The site on this HIT family protein from Pseudomonadota posed a problem of mixed chemistry. Its leucine, proline and aromatic side chains offered nonpolar surface to bury, but they lay among charged residues and backbone groups that give up water only at a cost. An 85-residue minibinder had to cover the first kind of surface while accommodating the second.

Target sequence: MNETIVKFGYPDTLLGEYDHWVVLLRPGQITAGCMVLACKEEAERLPDVSAEAYGELPRVTGDLEAALSSSFEPQKMNYILLMMVDKYVHWHVIPRYDSPREMGGVTFEDSGWPRYPALSDAATLSDAQFLELHNLLRANWPEA

Starting binder sequence: GDEEIEKEYEAIFEEIKEMVLEILKEEGISEKKKFNVLVVASNSFAVESADNLEDALSKLRRLLKELSKKGKITLVSIAPDFKNQ

This is the structural model for those sequences.
């Protein structure tokens, strides 16, 4: 696994693993169910990602969106790729909500709705709350 | 038909443009940097490099129109190309 994937807590944060991608539960929960969609390839630019990897993406995004729909019913999905600090291709996957969601004693809000997400305003979860969120999304993840 | 699909993707394009402009402003990223554009559909994809944001948005608009005829659009991205500056 490349260093970007390891930095986002692989394997402990892993939600789904594919031939060319991993989906990780994002440590900072900007909105409920935020994930990292990371390429396994050591590609630093979008043109450097293989055609095979791009061909797999519809299945990967379909699966993660199904898990989010079952768990939280978001209104929209935002995929944000900046790569300012972490150099290998990855997206921040940010589900968007028009009203709060509850899980594990945490109230999750989307303070940026209906505008762009509040990227610097992430919920801090306890280890137990993070594990509960991970377990929920894993349980709702489509079977391979 | 095709006219309804084009209206849908034109609305999606305008929403993406507004969001990209707001994010670039918030993050302090220049519109004059080089960008890459990605459009992924159910059975095809396209990646194109762009010389600046205006070029990237023009390419995105064209690619959305072209690839939506081949399948459902599943992911769209515009990203600065810090490596190729």
């Amino acid at each position: 696994m490349n260093e970007t994937i390891v930095k986002f807590g692989y394997p402990d944060t892993l939600l789904g693993e594919y031939d060319h991608w991993v989906v990780l539960l994002r440590p900072g929960q900007i909105t409920a169910g935020c994930m990292v969609l990371a390429c396994k390839e050591e590609a630093e630019r979008l043109p450097d990602v293989s055609a095979e990897a791009y061909g797999e993406l519809p299945r990967v995004t379909g699966d993660l969106e199904a898990a989010l729909s079952s768990s939280f019913e978001p209104q929209k999905m935002n995929y944000i790729l900046l790569m300012m600090v972490d150099k290998y291709v990855h997206w921040h996957v940010i589900p968007r909500y028009d009203s709060p969601r509850e899980m594990g004693g945490v109230t999750f809000e989307d303070s940026g709705w209906p505008r762009y997400p509040a990227l610097s305003d992430a919920a801090t979860l306890s280890d137990a709350q993070f594990l509960e969120l991970h377990n929920l999304l894993r349980a709702n993840w489509p079977e391979a | 038909g095709d006219e309804e699909i084009e209206k849908e993707y034109e609305a999606i394009f305008e929403e993406i443009k507004e969001m990209v402009l707001e994010i670039l402003k918030e993050e302090g990223i220049s519109e004059k940097k080089k960008f890459n554009v990605l459009v992924v559909a159910s059975n095809s994809f396209a990646v194109e490099s762009a010389d600046n944001l205006e070029d990237a948005l023009s390419k995105l608009r064209r690619l959305l129109k072209e690839l939506s005829k081949k399948g459902k659009i599943t992911l769209v991205s515009i990203a600065p190309d810090f490596k190729n500056q």

All structures were computed rather than measured, and each mutation was judged by how a structure prediction model scored the interface.

In the starting model, the binder's strands lay against target Leu46, Pro47, Tyr54, Pro58 and Trp91. Its first helix ran past target Lys76, Arg115 and Tyr116, and its terminal loop reached target Glu44 and Arg45. Each step was made on, and compared with, the best design up to that point, called the template.

## Step 1: binder Glu26

The mutation of glutamate 26 to aspartate, in the first helix, was predicted to strengthen binding. Glutamate had both packed against target Tyr116 and hydrogen-bonded to it. The shorter aspartate kept only the bond, while binder Ile23 gained a contact with target Leu82. A small shift of the helix may have been responsible, and this design became the template.

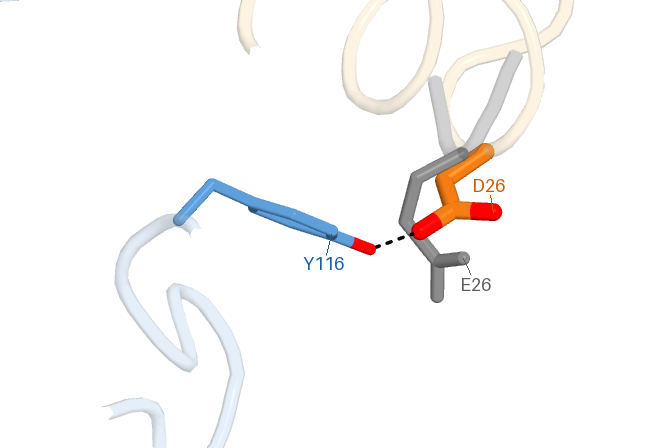
Glutamate 26 to aspartate beside target Tyr116, with the old side chain in gray, the new one in orange and target residues in blue. Throughout, dashed lines are the polar contacts of just the one model drawn; the text counts only contacts that most of the models share.

## Step 2: binder Asn84

Changing asparagine 84 to glutamine was predicted to weaken binding greatly. Both amides, in the terminal loop, only grazed target Arg45, so the contacts did not explain the loss. Asparagine stayed.

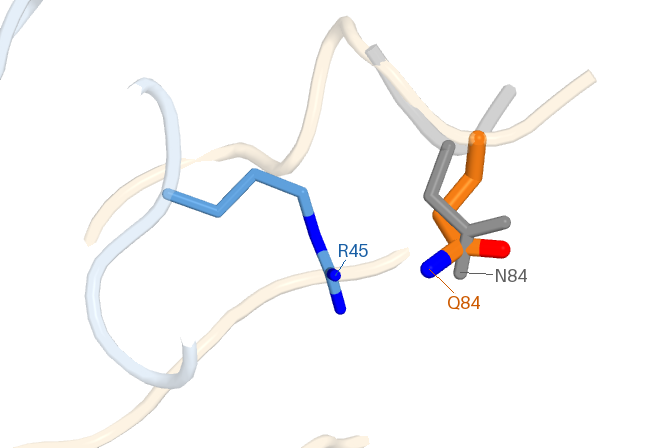
Asparagine 84 to glutamine, near target Arg45.

## Step 3: binder Ile29

With isoleucine 29 changed to tyrosine, the design was far inferior by the score and was set aside. This loop isoleucine had rested against target Met84, whereas the variant could not be placed reliably on the target. A bulky ring with a polar tip may have suited that nonpolar contact poorly.

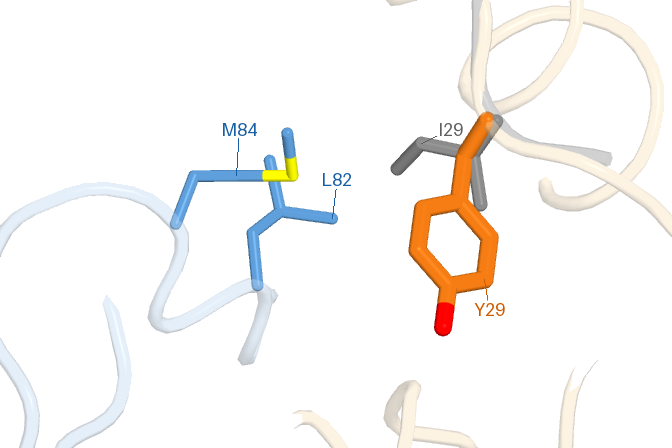
Isoleucine 29 to tyrosine, with target Leu82 and Met84.

## Step 4: binder Asp26

The mutation of aspartate 26 to methionine was expected to help, and it was carried forward. The hydrogen bond to target Tyr116 gave way to packing against that residue, a natural role for a flexible, nonpolar side chain. The gain came even though binder Glu22 lost its salt bridge to target Arg115 and binder Ile23 lost contact with Tyr116. The hydrogen bond at position 26 therefore appeared dispensable.

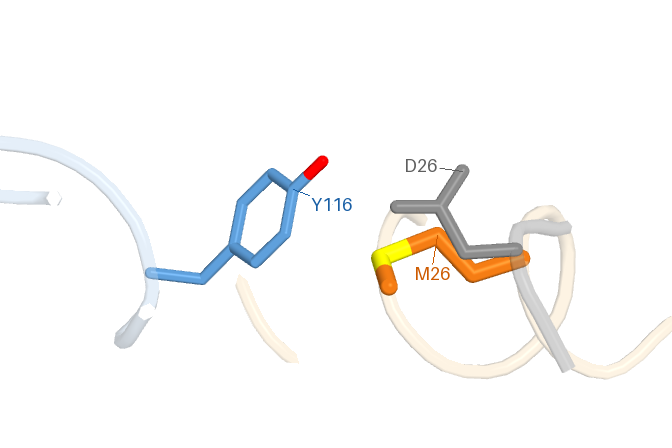
Aspartate 26 to methionine, beside target Tyr116.

## Step 5: binder Phe45

The variant changing phenylalanine 45 to tyrosine was predicted to bind worse and was not kept. Either ring, projecting from the second strand, lay against target Ala51 and Tyr54. The added hydroxyl found no hydrogen-bonding partner on the target, but the unchanged contacts gave no clear cause.

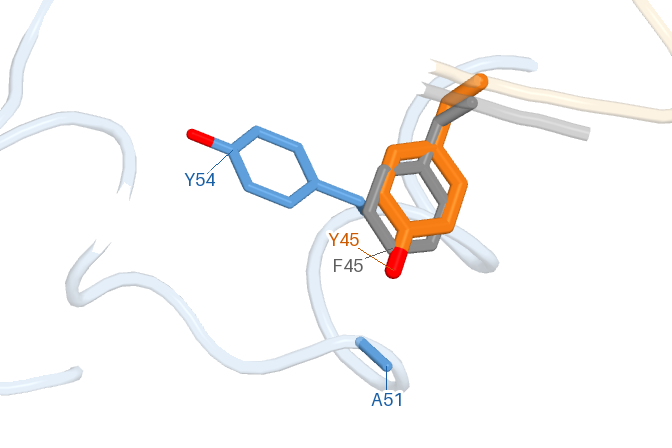
Phenylalanine 45 to tyrosine, with target Ala51 and Tyr54.

## Step 6: binder Leu75

Mutating leucine 75 to tyrosine, in the third strand, was expected to hurt badly. Leucine had fitted against target Tyr79 and Trp91, but with tyrosine the model found no convincing arrangement of the complex. The space beside those aromatic residues was probably shaped poorly for a third ring, and leucine was retained.

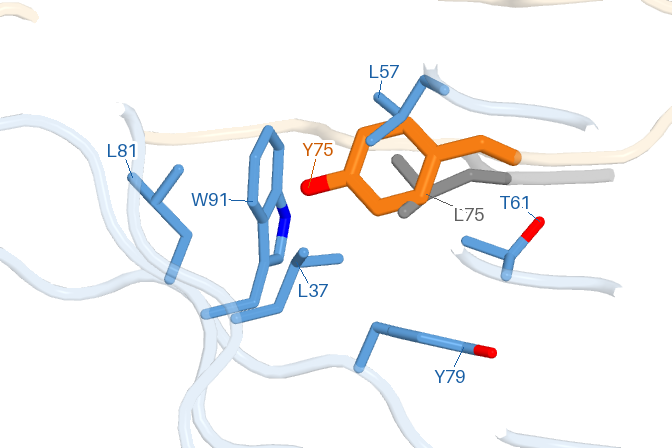
Leucine 75 to tyrosine, overlaid on the template's pose, among target Leu57, Thr61, Tyr79 and Trp91.

## Step 7: binder Leu75

The subtler mutation of leucine 75 to isoleucine was also far inferior by the score and was discarded. Isoleucine still touched target Trp91, but it left Tyr79 for Leu57 and Thr61. Binder Ile23 meanwhile exchanged target Ile80 for Tyr116. Since the two isomers differ only in where they branch, this step and the previous one suggested that shape mattered here beyond hydrophobicity alone.

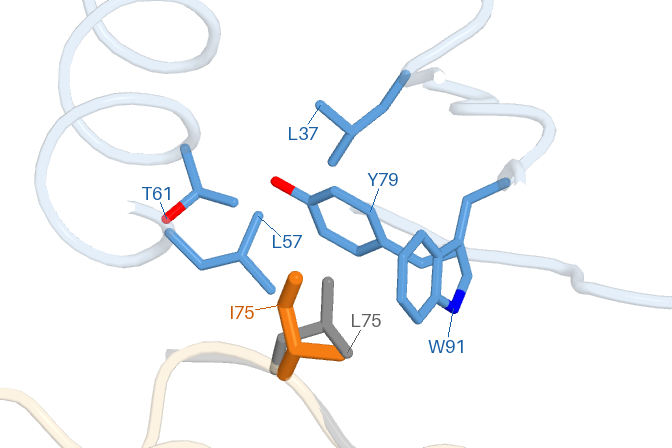
Leucine 75 to isoleucine, among target Leu57, Thr61, Tyr79 and Trp91.

## Step 8: binder Lys83

Changing lysine 83 to histidine was predicted to weaken binding sharply. From the terminal loop, both side chains lay along target Glu44 and Arg45, but lysine's salt bridge to Glu44 became a hydrogen bond. Histidine is shorter and mostly uncharged at neutral pH, so the lost charge pairing was a likely cause. The template kept its lysine.

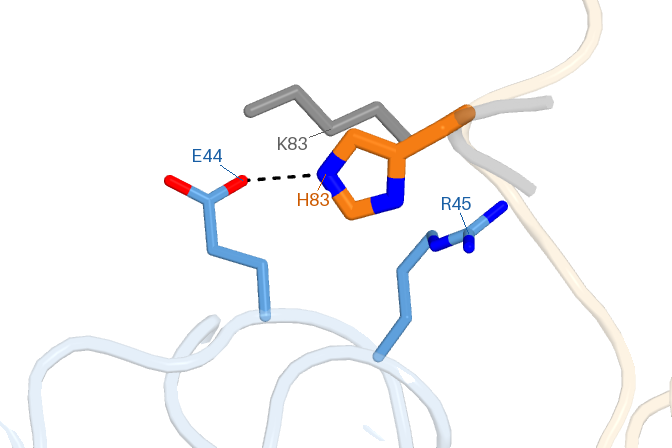
Lysine 83 to histidine, with target Glu44 and Arg45.

## Step 9: binder Asn36

The design changing asparagine 36 to arginine was predicted to bind far worse and was dropped. Asparagine, in the first strand, had sat against target Leu46 and Pro47, while the arginine variant had no dependable placement. Its bulk, or its positive charge near target Arg45, may have been hard to accommodate.

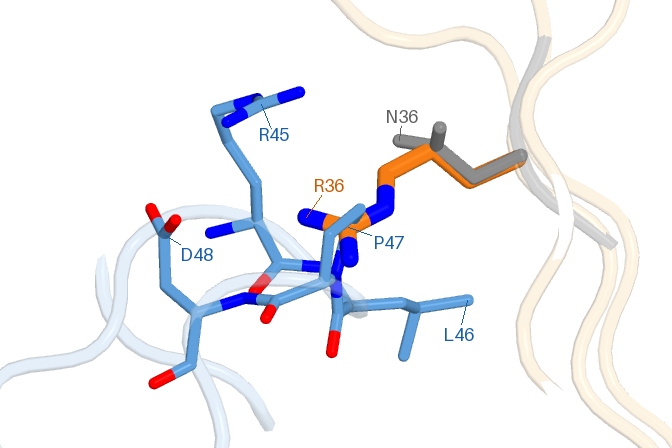
Asparagine 36 to arginine, overlaid on the template's pose, near target Arg45, Leu46, Pro47 and Asp48.

## Step 10: binder Asn36

The mutation of asparagine 36 to valine was likewise expected to hurt greatly, so asparagine remained. Valine favors strands and might have seemed a good neighbor for target Leu46 and Pro47, yet the modelled complex became uncertain. The position possibly needed a polar group, or more reach than this short, branched side chain offered.

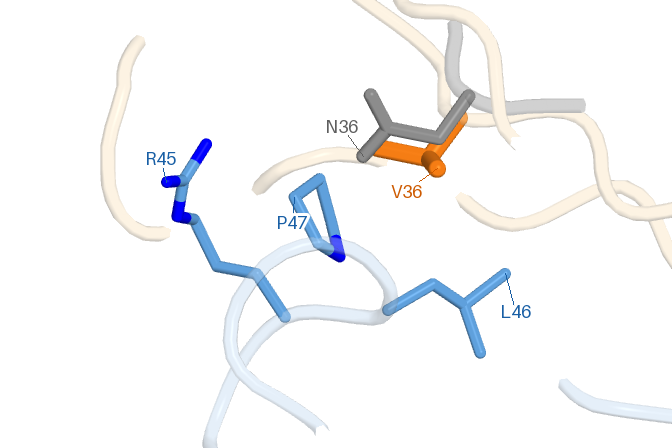
Asparagine 36 to valine, near target Arg45, Leu46 and Pro47.

## Step 11: binder Val47

Changing valine 47 to phenylalanine left the design far inferior by the score, and it was not adopted. Valine, in the second strand, had nestled against target Leu46, Pro47 and Tyr54. No trustworthy complex emerged with the larger ring, which suggested that this patch had little room to spare.

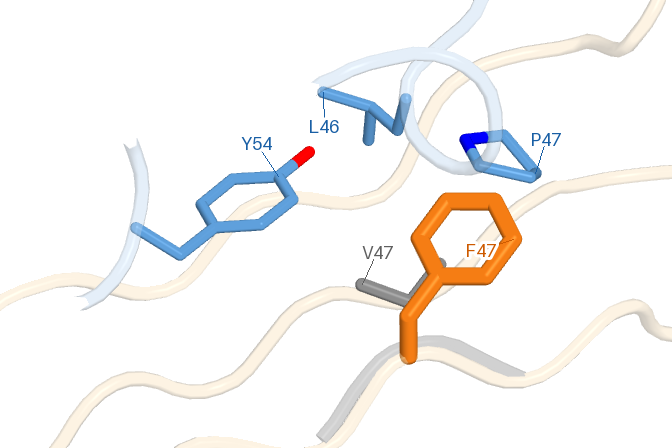
Valine 47 to phenylalanine, overlaid on the template's pose, with target Leu46, Pro47 and Tyr54.

## Step 12: binder Asn36

The mutation of asparagine 36 to glutamine was predicted to strengthen binding greatly and gave a new template. Glutamine gave up the contact with target Pro47 but still packed against Leu46, and it now hydrogen-bonded to that residue's backbone. One extra methylene apparently brought a neutral amide within reach, something neither arginine nor valine could supply.

Neighboring contacts changed too. Target Arg45 gained a hydrogen bond from binder Ser49 and packing from binder Asn84, while losing its packing with binder Asp81. Binder Glu22 also recovered its salt bridge to target Arg115, so the benefit may have extended beyond one bond.

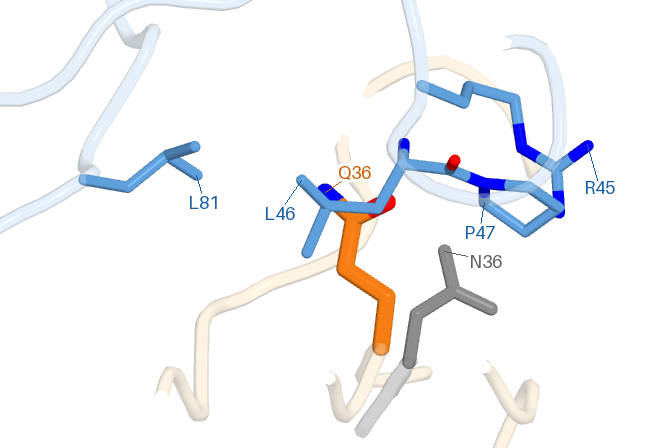
Asparagine 36 to glutamine, with target Arg45, Leu46, Pro47 and Leu81.

## Step 13: binder Leu67

Mutating leucine 67 to lysine was expected to hurt severely and was rejected. This leucine, in the second helix, made no consistent contact with the target, yet the variant could not be positioned with confidence. Interface contacts offered no explanation, although the charge may have disturbed the binder's own fold.

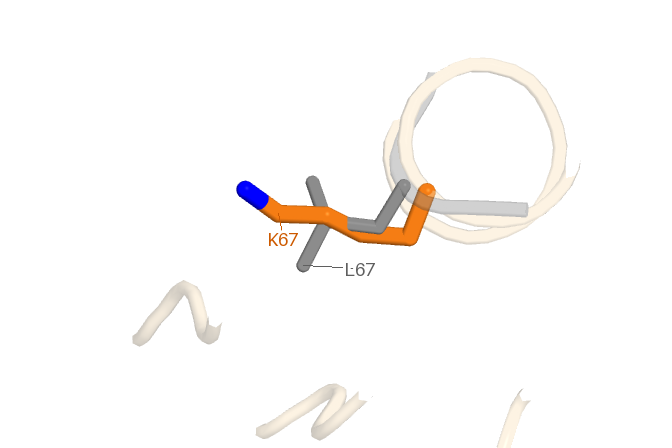
Leucine 67 to lysine, with no target residue close enough to be drawn.

## Step 14: binder Ile16, Ala41 and Phe45

Three simultaneous mutations, isoleucine 16 to glutamine, alanine 41 to serine and phenylalanine 45 to tyrosine, gave a design that was predicted to bind better. All three entered the template.

Position 16, in the first helix, had no lasting target contact before or after, and position 41, in the first strand, only brushed target Pro58 in both forms. Tyrosine, like phenylalanine, lay against target Ala51 and Tyr54. Elsewhere, binder Ile23 moved from target Ile80 to Leu82, and binder Val40 lost target Leu57. No single mutation could be credited, particularly as the tyrosine alone had been unfavorable in an earlier template.

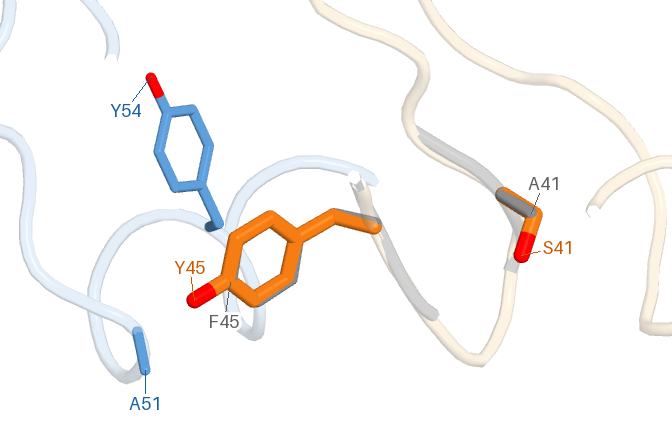
Phenylalanine 45 to tyrosine and alanine 41 to serine, with target Ala51 and Tyr54.

## Step 15: binder Glu22

The mutation of glutamate 22 to lysine was predicted to leave binding about the same, and the template stood. By this stage the glutamate, in the first helix, no longer paired with target Arg115 and simply leaned on Tyr116. Lysine did likewise, which presumably explained why reversing the charge mattered so little.

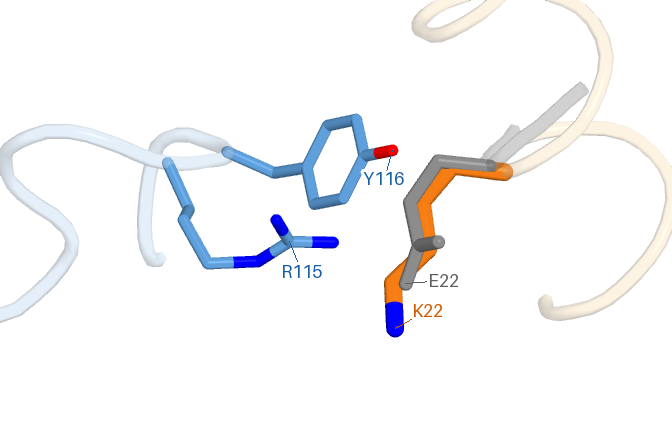
Glutamate 22 to lysine, near target Arg115 and Tyr116.

## Step 16: binder Glu15

Changing glutamate 15 to glutamine was roughly neutral by the score and was not carried forward. The first helix lost its packing and salt bridge with target Lys76, leaving only glancing contacts with Lys76, Met77 and Asn78. The ion pair seemed to contribute little, as is common where water competes for both charges.

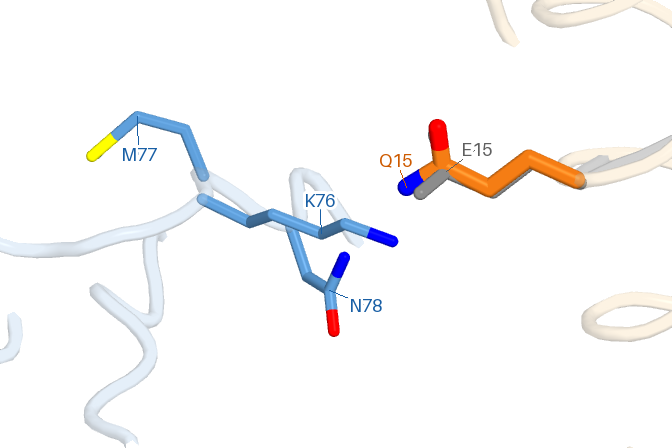
Glutamate 15 to glutamine, near target Lys76, Met77 and Asn78.

## Step 17: binder Glu22

The mutation of glutamate 22 to asparagine was expected neither to help nor to hurt appreciably, so glutamate stayed. The shorter amide still met target Tyr116. Acidic, basic and neutral side chains had now all made this contact, implying that it did not depend on charge.

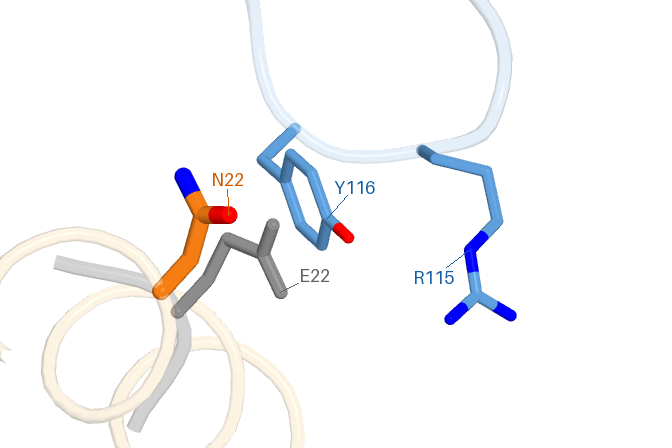
Glutamate 22 to asparagine, near target Arg115 and Tyr116.

## Step 18: binder Glu15

With glutamate 15 changed to arginine, the design was predicted to bind about as well as the template, which was retained. The salt bridge was replaced by a positive charge close to target Lys76. Tolerance of even this pairing supported the inference that the position was peripheral.

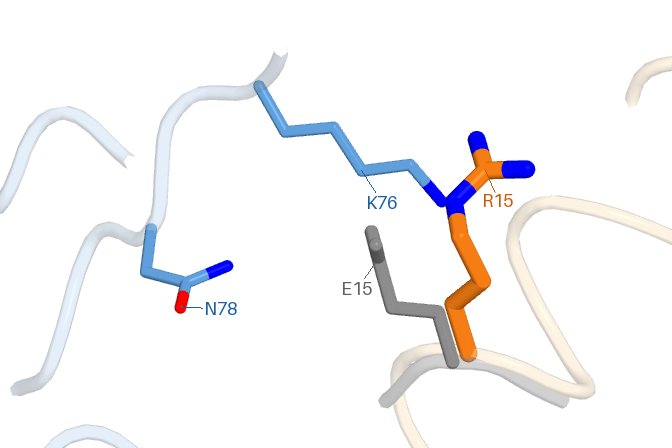
Glutamate 15 to arginine, near target Lys76 and Asn78.

## Step 19: binder Thr74

Changing threonine 74 to leucine, in the third strand, made little difference by the score and was not kept. Threonine had only skimmed target Pro58 and Thr61. Leucine packed against Pro58, and binder Val40 regained target Leu57, but the added nonpolar contact brought no clear predicted benefit.

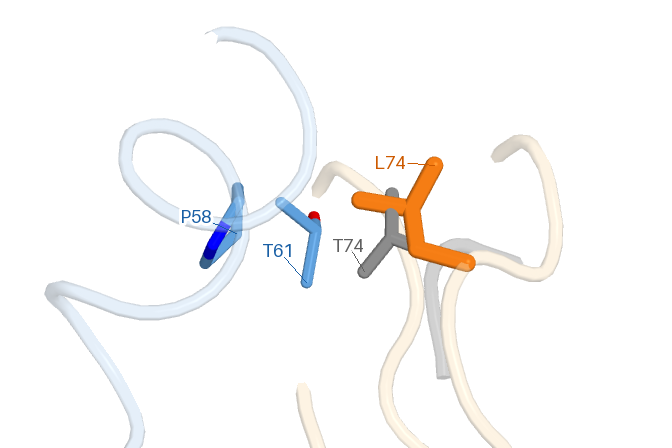
Threonine 74 to leucine, with target Pro58 and Thr61.

## What the predictions favored

The best design overall came from step 14 and carried Gln16, Met26, Gln36, Ser41 and Tyr45 in place of the starting residues. It was predicted to bind far better than the starting design, and its interface was modelled with confidence.

Final binder sequence: GDEEIEKEYEAIFEEQKEMVLEILKMEGISEKKKFQVLVVSSNSYAVESADNLEDALSKLRRLLKELSKKGKITLVSIAPDFKNQ

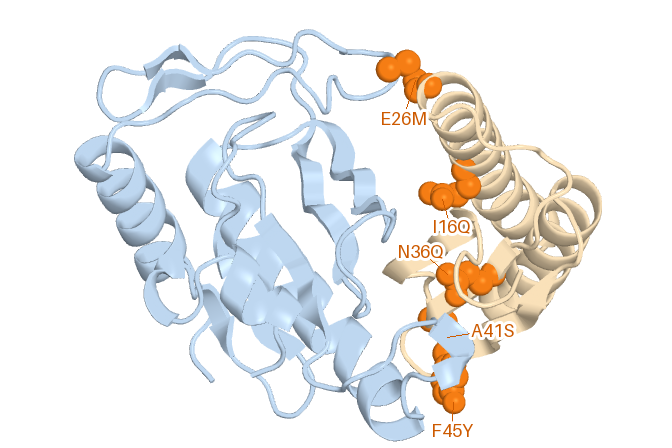
The whole final complex, with the target in pale blue, the binder in pale orange and side chains that differ from the start as orange spheres.

The predictions favored closely fitted aliphatic side chains on the binder's strands, with Leu75 against target Tyr79 and Trp91, and Val47 against target Leu46 and Pro47. Binder Leu38 and the ring at position 45 covered target Tyr54, while binder Ser77 hydrogen-bonded to Trp91, although positions 38 and 77 were never varied. The most sensitive polar contacts were binder Gln36, a neutral amide long enough to reach the backbone of target Leu46, and binder Lys83, a positive charge paired with target Glu44.

The first helix was more permissive. Methionine was preferred to either acid at binder position 26, though it was not among the final model's main contacts, and charge at positions 15 and 22 mattered little. The changes to avoid, by these predictions, were aromatic rings at binder positions 29, 47 and 75, altered branching at 75, arginine or valine at 36, histidine at 83, glutamine at 84 and lysine in place of Leu67.